# Design review of a minibinder against HisH

The target was the bacterial imidazole glycerol phosphate synthase subunit HisH.

Target sequence: MKVVIIDYGAGNIFSVQQAFKRLGIEATLSNEEAEIRTATHVIFPGVGHAKSAMEQLKSTGLDKMIPTLKQPVLGICLGMQLMCGWNEEGNLDGLGIFQARIQLIKSQFPDYPIPHMGWNDVQLNGKSETFYFVHSYVAEICEETSGITSYPTPFSAALKKDNFYGVQFHPEKSGVAGENLLNQFLAE

Starting binder sequence: QRMTKKENMKEAIREVLKDEDMERLLDRFDEIPAQDISPEMWRLVADAFQGILPPEEFAKRALEELNQ

Predicted structure:
Amino acid sequence: MKVVIIDYGAGNIFSVQQAFKRLGIEATLSNEEAEIRTATHVIFPGVGHAKSAMEQLKSTGLDKMIPTLKQPVLGICLGMQLMCGWNEEGNLDGLGIFQARIQLIKSQFPDYPIPHMGWNDVQLNGKSETFYFVHSYVAEICEETSGITSYPTPFSAALKKDNFYGVQFHPEKSGVAGENLLNQFLAE
Amino acid sequence: QRMTKKENMKEAIREVLKDEDMERLLDRFDEIPAQDISPEMWRLVADAFQGILPPEEFAKRALEELNQ
Repeated sequence: MKVVIIDYGAGNIFSVQQAFKRLGIEATLSNEEAEIRTATHVIFPGVGHAKSAMEQLKSTGLDKMIPTLKQPVLGICLGMQLMCGWNEEGNLDGLGIFQARIQLIKSQFPDYPIPHMGWNDVQLNGKSETFYFVHSYVAEICEETSGITSYPTPFSAALKKDNFYGVQFHPEKSGVAGENLLNQFLAE
Repeated sequence: QRMTKKENMKEAIREVLKDEDMERLLDRFDEIPAQDISPEMWRLVADAFQGILPPEEFAKRALEELNQ
């Protein structure tokens, strides 16, 4: 088993790497296509602004390479959002793996402060589990939705299409529930 | 189990800051009611947690926001 975390410069990848280390796996950091393609599992992380992240992906050609991957790929937070169709934050086209659009959370302070930051329940795989979120934009509910939460209205906490998986929450910061999700992904 | 706004913020601060800066900021947050936490403070913490705002700049701006 070889886990590669895509290091394209727009994320805090060390928390993700530490989560795999707690599972007994030394995940490799890489932005090189050849190394990524040798992985059994690929992690596409990210935090921050969609526009700068997409620019960094384009500067390395990863924007064209990632959609061609055939092994299991997990997008985390911004990584999942970049895998979607259109992103309001940057008014830009994503990678188009998922067709969902990314839109600003529809809420008002103080009832639902933006960003959504904290633990929230996710309906996933026929059960409810609690995961940690920090984000201002959400993926709409669509046919690719595999997990649902609300803040305050429903959105896609998880997406799946073929070998591509995405989660809006941070499994690397979600304790036992997060560890279980990563193990399920590694079993794919 | 649902955490409060203040508890969520404190947890994020522990992930962003180390040692003295973390303890100073957490002590200050214990002194204020959750309803008095400003939208700007909420955003500062989230930006720092996401890596958008460097930790030392976050610590400076957070303390300035609390001293208003």

All structures and outcomes described here were predicted computationally, and binding was never measured.

## Helices 1 and 3 beside target M117

The first variant carried M9R in helix 1 of the binder, and predicted binding was reduced relative to the starting design. M9 had only grazed target M117, yet with arginine there the model could no longer place the binder with confidence. A charged side chain may be unwelcome so close to a hydrophobic methionine, although there was no reliable structure to confirm this. The starting design remained the current lead.

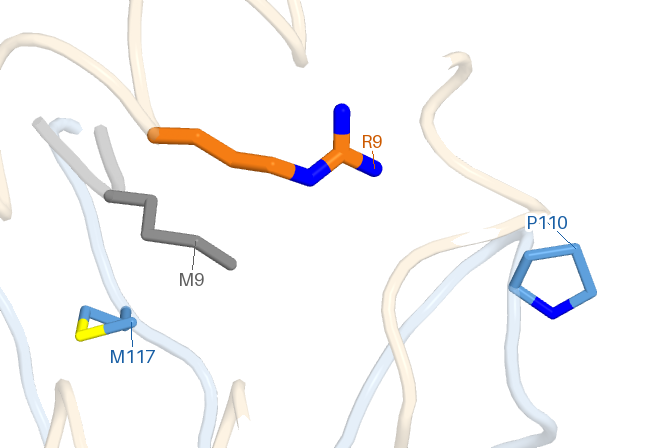
Binder mutation M9R with target P110 and M117, showing the old side chain in gray, the new one in orange and the target residues in blue. Each close-up shows one of several predicted models, with close polar atoms joined by dashes; the text follows the consensus of the predictions, so the two can differ.

V45I, in helix 3, was also predicted to be deleterious. Binder V45 had rested against target M117, whereas the isoleucine variant had no dependable binding mode. Isoleucine keeps the hydrophobic, beta-branched character of valine and adds just one carbon, which suggested that this site had little spare room. Valine was retained.

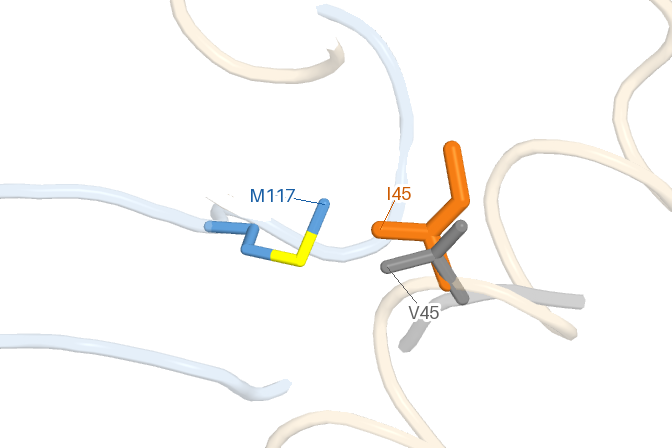
Binder mutation V45I beside target M117.

## Helix 3 and the adjoining loop at target P115, V47 and G48

Combining R43Q in helix 3 with I52L in the following loop improved the modelled interface. Binder R43 had made only glancing contact with target P115, while Q43 packed against it. At position 52, isoleucine had contacted target G48 alone, and leucine reached V47 as well. Both positions gained packing, so this comparison could not assign the benefit to either one. The double mutant became the current lead.

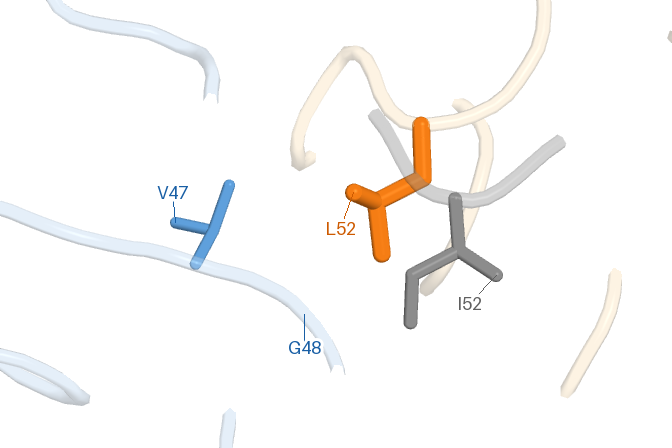
Binder mutation I52L with target V47 and G48.

The reversion L52I, made with Q43 still in place, was expected to reduce affinity. Binder residue 52 kept its contact with target G48 but lost V47, and elsewhere the hydrogen bond from binder N8 to the backbone of target M117 disappeared. This variant isolated a contribution from the leucine. Leucine branches farther from the backbone than isoleucine, and that shape probably let it cover more of the target loop. The current lead kept both Q43 and L52.

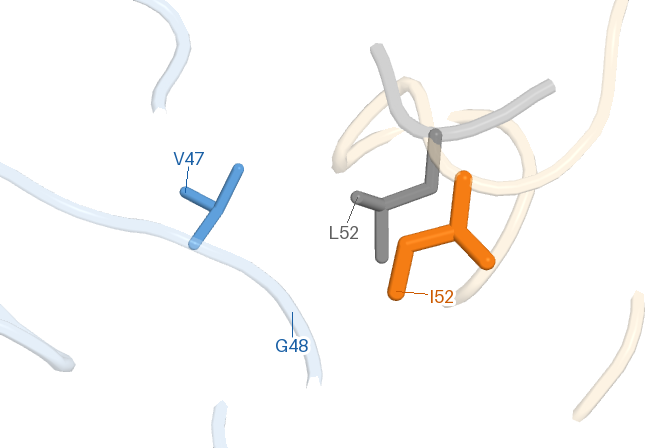
Binder reversion L52I next to target V47 and G48.

## Helix 3 across target Y132, V134 and K173

Predicted binding was improved by F49M in helix 3. Binder F49 had lain against target Y132, V134 and K173. M49 preserved the packing on Y132 and gave up V134, while its backbone formed a hydrogen bond to K173. A flexible hydrophobic side chain in place of a rigid ring may have allowed the helix to settle where that bond could form. F49M was carried forward.

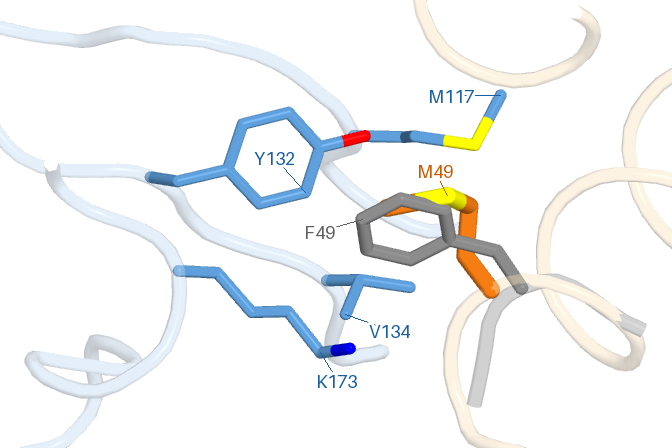
Binder mutation F49M among target M117, Y132, V134 and K173.

With A46V, one helical turn away, the modelled interface deteriorated sharply. Binder A46 had sat against target P115, and valine added contacts with M117 and V134. At the same time, binder M49 lost its backbone hydrogen bond to target K173, and binder Q50 came away from target V47. The larger side chain probably acted as a wedge, touching more of the target locally while disturbing its neighbours along the helix. Alanine stayed in the current lead.

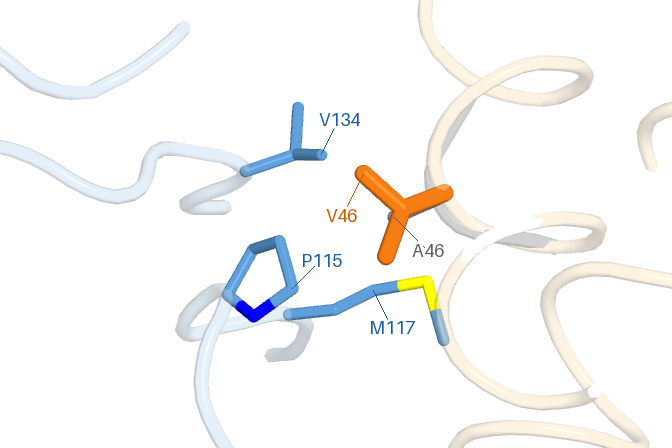
Binder mutation A46V with target P115, M117 and V134.

## The binder loop at target V47 and G48

L52K made the design less likely to bind, by the model. Binder K52 still contacted target G48, but the packing that leucine had made on V47 was gone. Lysine and isoleucine thus shared the same missing contact, consistent with a need for a hydrophobic side chain shaped to reach the valine. The mutation was dropped.

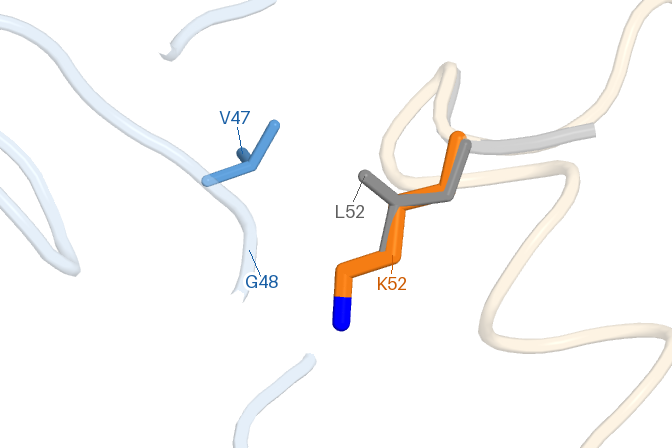
Binder mutation L52K alongside target V47 and G48.

## Helix 1 near target M117

M9I was predicted to be beneficial. The contacts did not explain the gain, since binder M9 had only brushed target M117 and I9 made no consistent contact with the target. Given the earlier result with arginine, one possibility was that a hydrophobic residue here supported the binder's own packing. I9 joined Q43, M49 and L52 in the current lead.

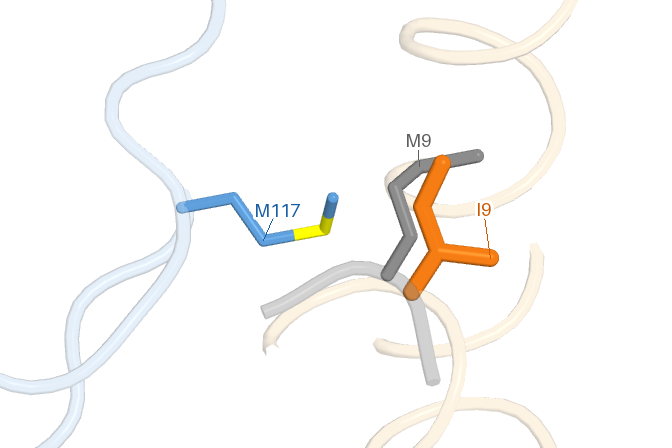
Binder mutation M9I near target M117.

## Helix 3 at target V47 and V134

Q50F, in helix 3, was expected to reduce affinity substantially. Binder F50 packed on target V47 and V134 just as glutamine had, and binder K5 picked up a contact with target F109. These contacts offered no clear cause for so large a loss. Two neighbouring valines might seem to invite a hydrophobic residue, but the rigid ring may have been too bulky for the available space. Q50 was kept.

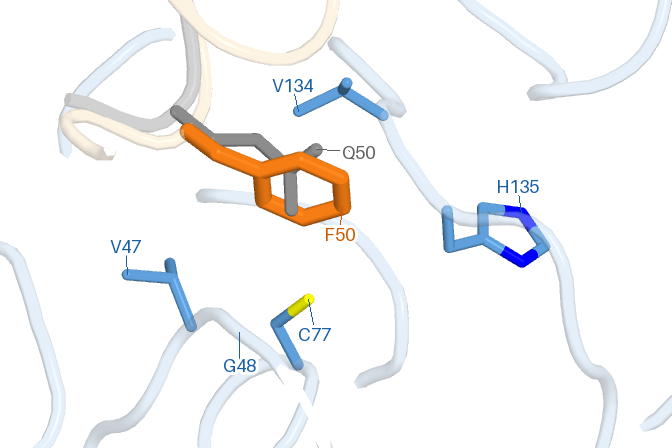
Binder mutation Q50F with target V47, G48, C77, V134 and H135.

## Hydrogen bonds and packing along target P110 to W119, Y132 and K173

The next variant paired N8L in helix 1 with M49E in helix 3, and predicted binding was greatly reduced. Binder N8 had hydrogen-bonded to the backbone of target M117. The leucine side chain could not do so and only skimmed M117 and G118. Binder E49 formed a hydrogen bond to target Y132 and packed on Y132 and V134, but lacked the backbone bond to K173.

The binder also shifted on the target, losing its R2 contact with target Y112, its E11 hydrogen bond to target W119 and its Q50 contact with target V47. Either the removal of a polar anchor or the new charge could have been responsible, and neither mutation was adopted.

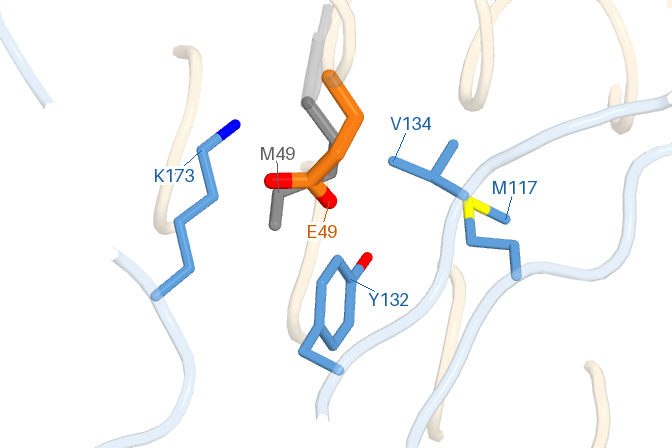
Binder mutation M49E with target M117, Y132, V134 and K173.

The modelled interface deteriorated with K5Y in helix 1. Binder K5 had packed against target P113. Tyrosine maintained that contact, added packing on P110 and hydrogen-bonded to the backbones of target P110 and D111. The added interactions left the result unexplained, though losing a positive charge near the acidic D111, or burying backbone groups previously open to water, may have outweighed them. The current lead retained lysine.

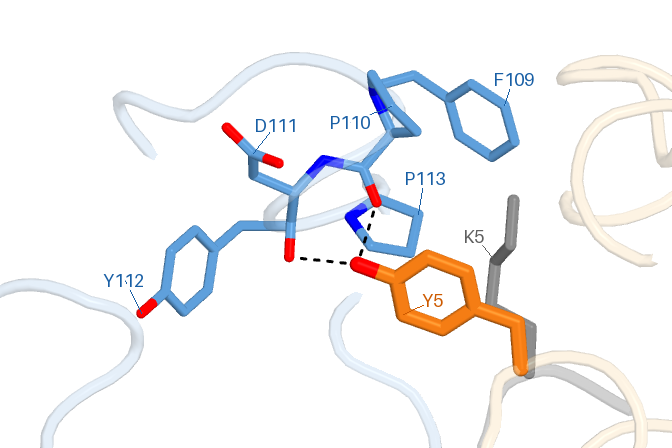
Binder mutation K5Y beside target F109, P110, D111, Y112 and P113.

Together, M3E in the N-terminal loop and E11T in helix 1 were predicted to be deleterious. Binder M3 had lightly touched target W119 and binder E11 had hydrogen-bonded to it, but neither replacement held a stable contact with the target. Binder K5 also lost its packing on target P113. Threonine was probably too short to reach the tryptophan as glutamate had, although its effect could not be separated from that of M3E. Both mutations were discarded.

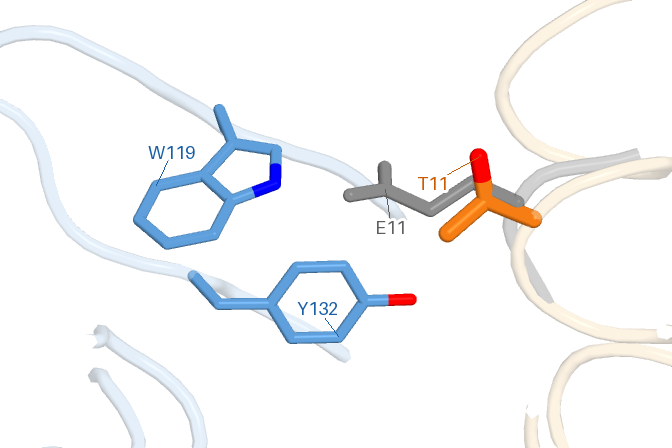
Binder mutation E11T with target W119 and Y132.

## Binder positions 49 and 50 around target V134

By the model, Q50Y left the design far less likely to bind. Binder Y50 kept the contacts that glutamine had made with target V47 and V134, reached C77 and added a hydrogen bond to the V134 backbone. As phenylalanine had also fared badly, the likeliest liability was the aromatic ring common to both, with a cost that the extra interactions did not repay. Glutamine again remained.

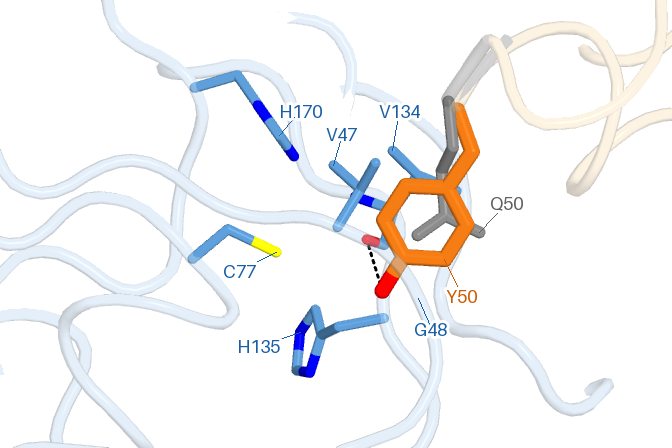
Binder mutation Q50Y among target V47, G48, C77, V134, H135 and H170.

M49E combined with R61K in helix 4 was expected to reduce affinity markedly. Neither arginine nor lysine at binder position 61 engaged the target consistently. Binder E49 preserved the packing on target Y132 and the backbone hydrogen bond to K173, and it added a salt bridge to K173. Binder A46 also gained contact with target M117. Nothing in these contacts accounted for the decline, and the current lead was unchanged.

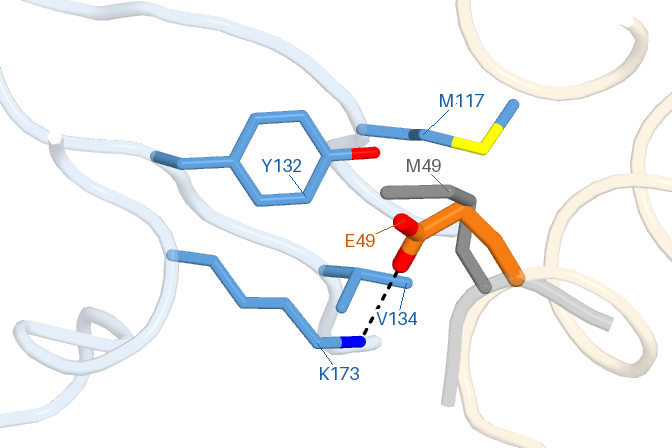
Binder mutation M49E, from the variant that also carried R61K, with target M117, Y132, V134 and K173.

On its own, M49E was predicted to be strongly deleterious, so the glutamate needed neither N8L nor R61K to produce a large loss. Binder E49 again kept the interactions of methionine with target Y132 and K173 and formed the salt bridge, while binder R2 lost contact with target Y112. The position had accommodated phenylalanine and methionine, which pointed to a preference for hydrophobic side chains. Stripping water from a carboxylate there probably cost more than the salt bridge returned. M49 was retained.

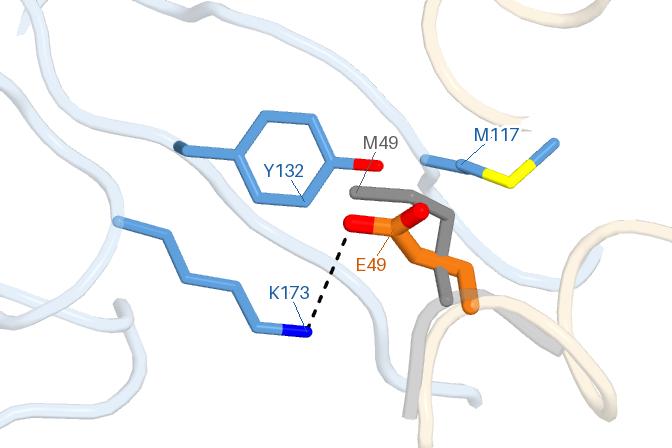
The single binder mutation M49E with target M117, Y132 and K173.

With Q50T, predicted binding was essentially unchanged. Binder T50 contacted target V47 and V134, as glutamine had. The site therefore appeared to accept polar side chains of small or moderate size, in keeping with bulk being the problem for the aromatic variants. With no clear advantage for threonine, the current lead kept Q50.

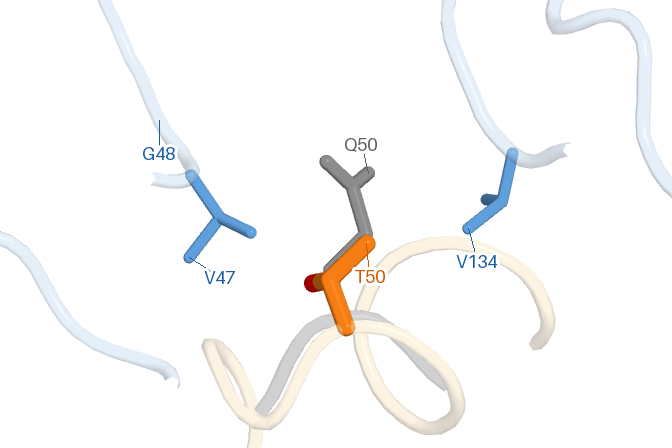
Binder mutation Q50T with target V47, G48 and V134.

## The interface as a whole

The best design overall carried M9I, R43Q, F49M and I52L. Its predicted binding was greatly improved over the starting design, and its interface was modelled with confidence.

Final binder sequence: QRMTKKENIKEAIREVLKDEDMERLLDRFDEIPAQDISPEMWQLVADAMQGLLPPEEFAKRALEELNQ

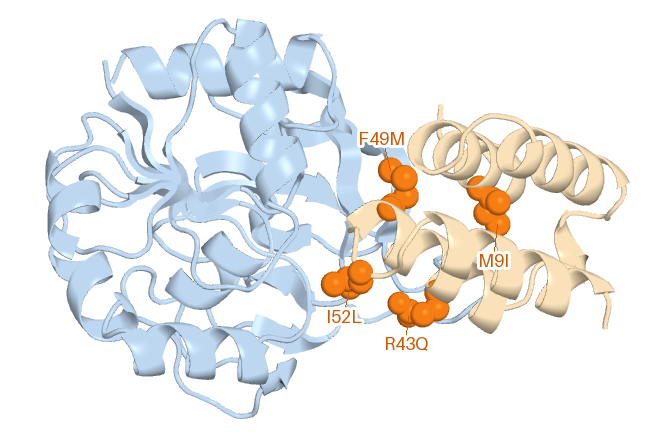
The whole final complex, with the target in pale blue, the binder in pale orange and the side chains that differ from the start as orange spheres.

The predictions favored a binder whose helix 3 fitted closely against HisH. Binder P39 packed on target F109, and Q43 on target P115. Binder W42 lay against target P113 and M117 and hydrogen-bonded to the P115 backbone, although neither P39 nor W42 was varied. The preferred side chains were compact at binder positions 45 and 46, with valine against target M117 and alanine against P115. Position 49 did best with a flexible, hydrophobic methionine on target Y132 and its backbone bonded to K173. Position 50 accepted glutamine or threonine against target V47 and V134, and loop position 52 favored a leucine spanning V47 and G48.

Helix 1 supplied hydrogen bonds from binder N8 to the backbone of target M117 and from E11 to target W119. Both looked worth preserving, though each was replaced only in a double mutant. Nearby, binder R2 and K5 packed on target Y112 and P113 respectively, and isoleucine was favored at position 9 despite having no persistent target contact.

The predictions argued against extra bulk at binder positions 45 and 46, aromatic rings at 50, tyrosine at 5, arginine at 9, glutamate at 49, and lysine or isoleucine at 52. Several of these substitutions added packing, hydrogen bonds or a salt bridge and still reduced predicted binding, so side-chain size, shape and polarity appeared to be better guides for this target than added contacts alone.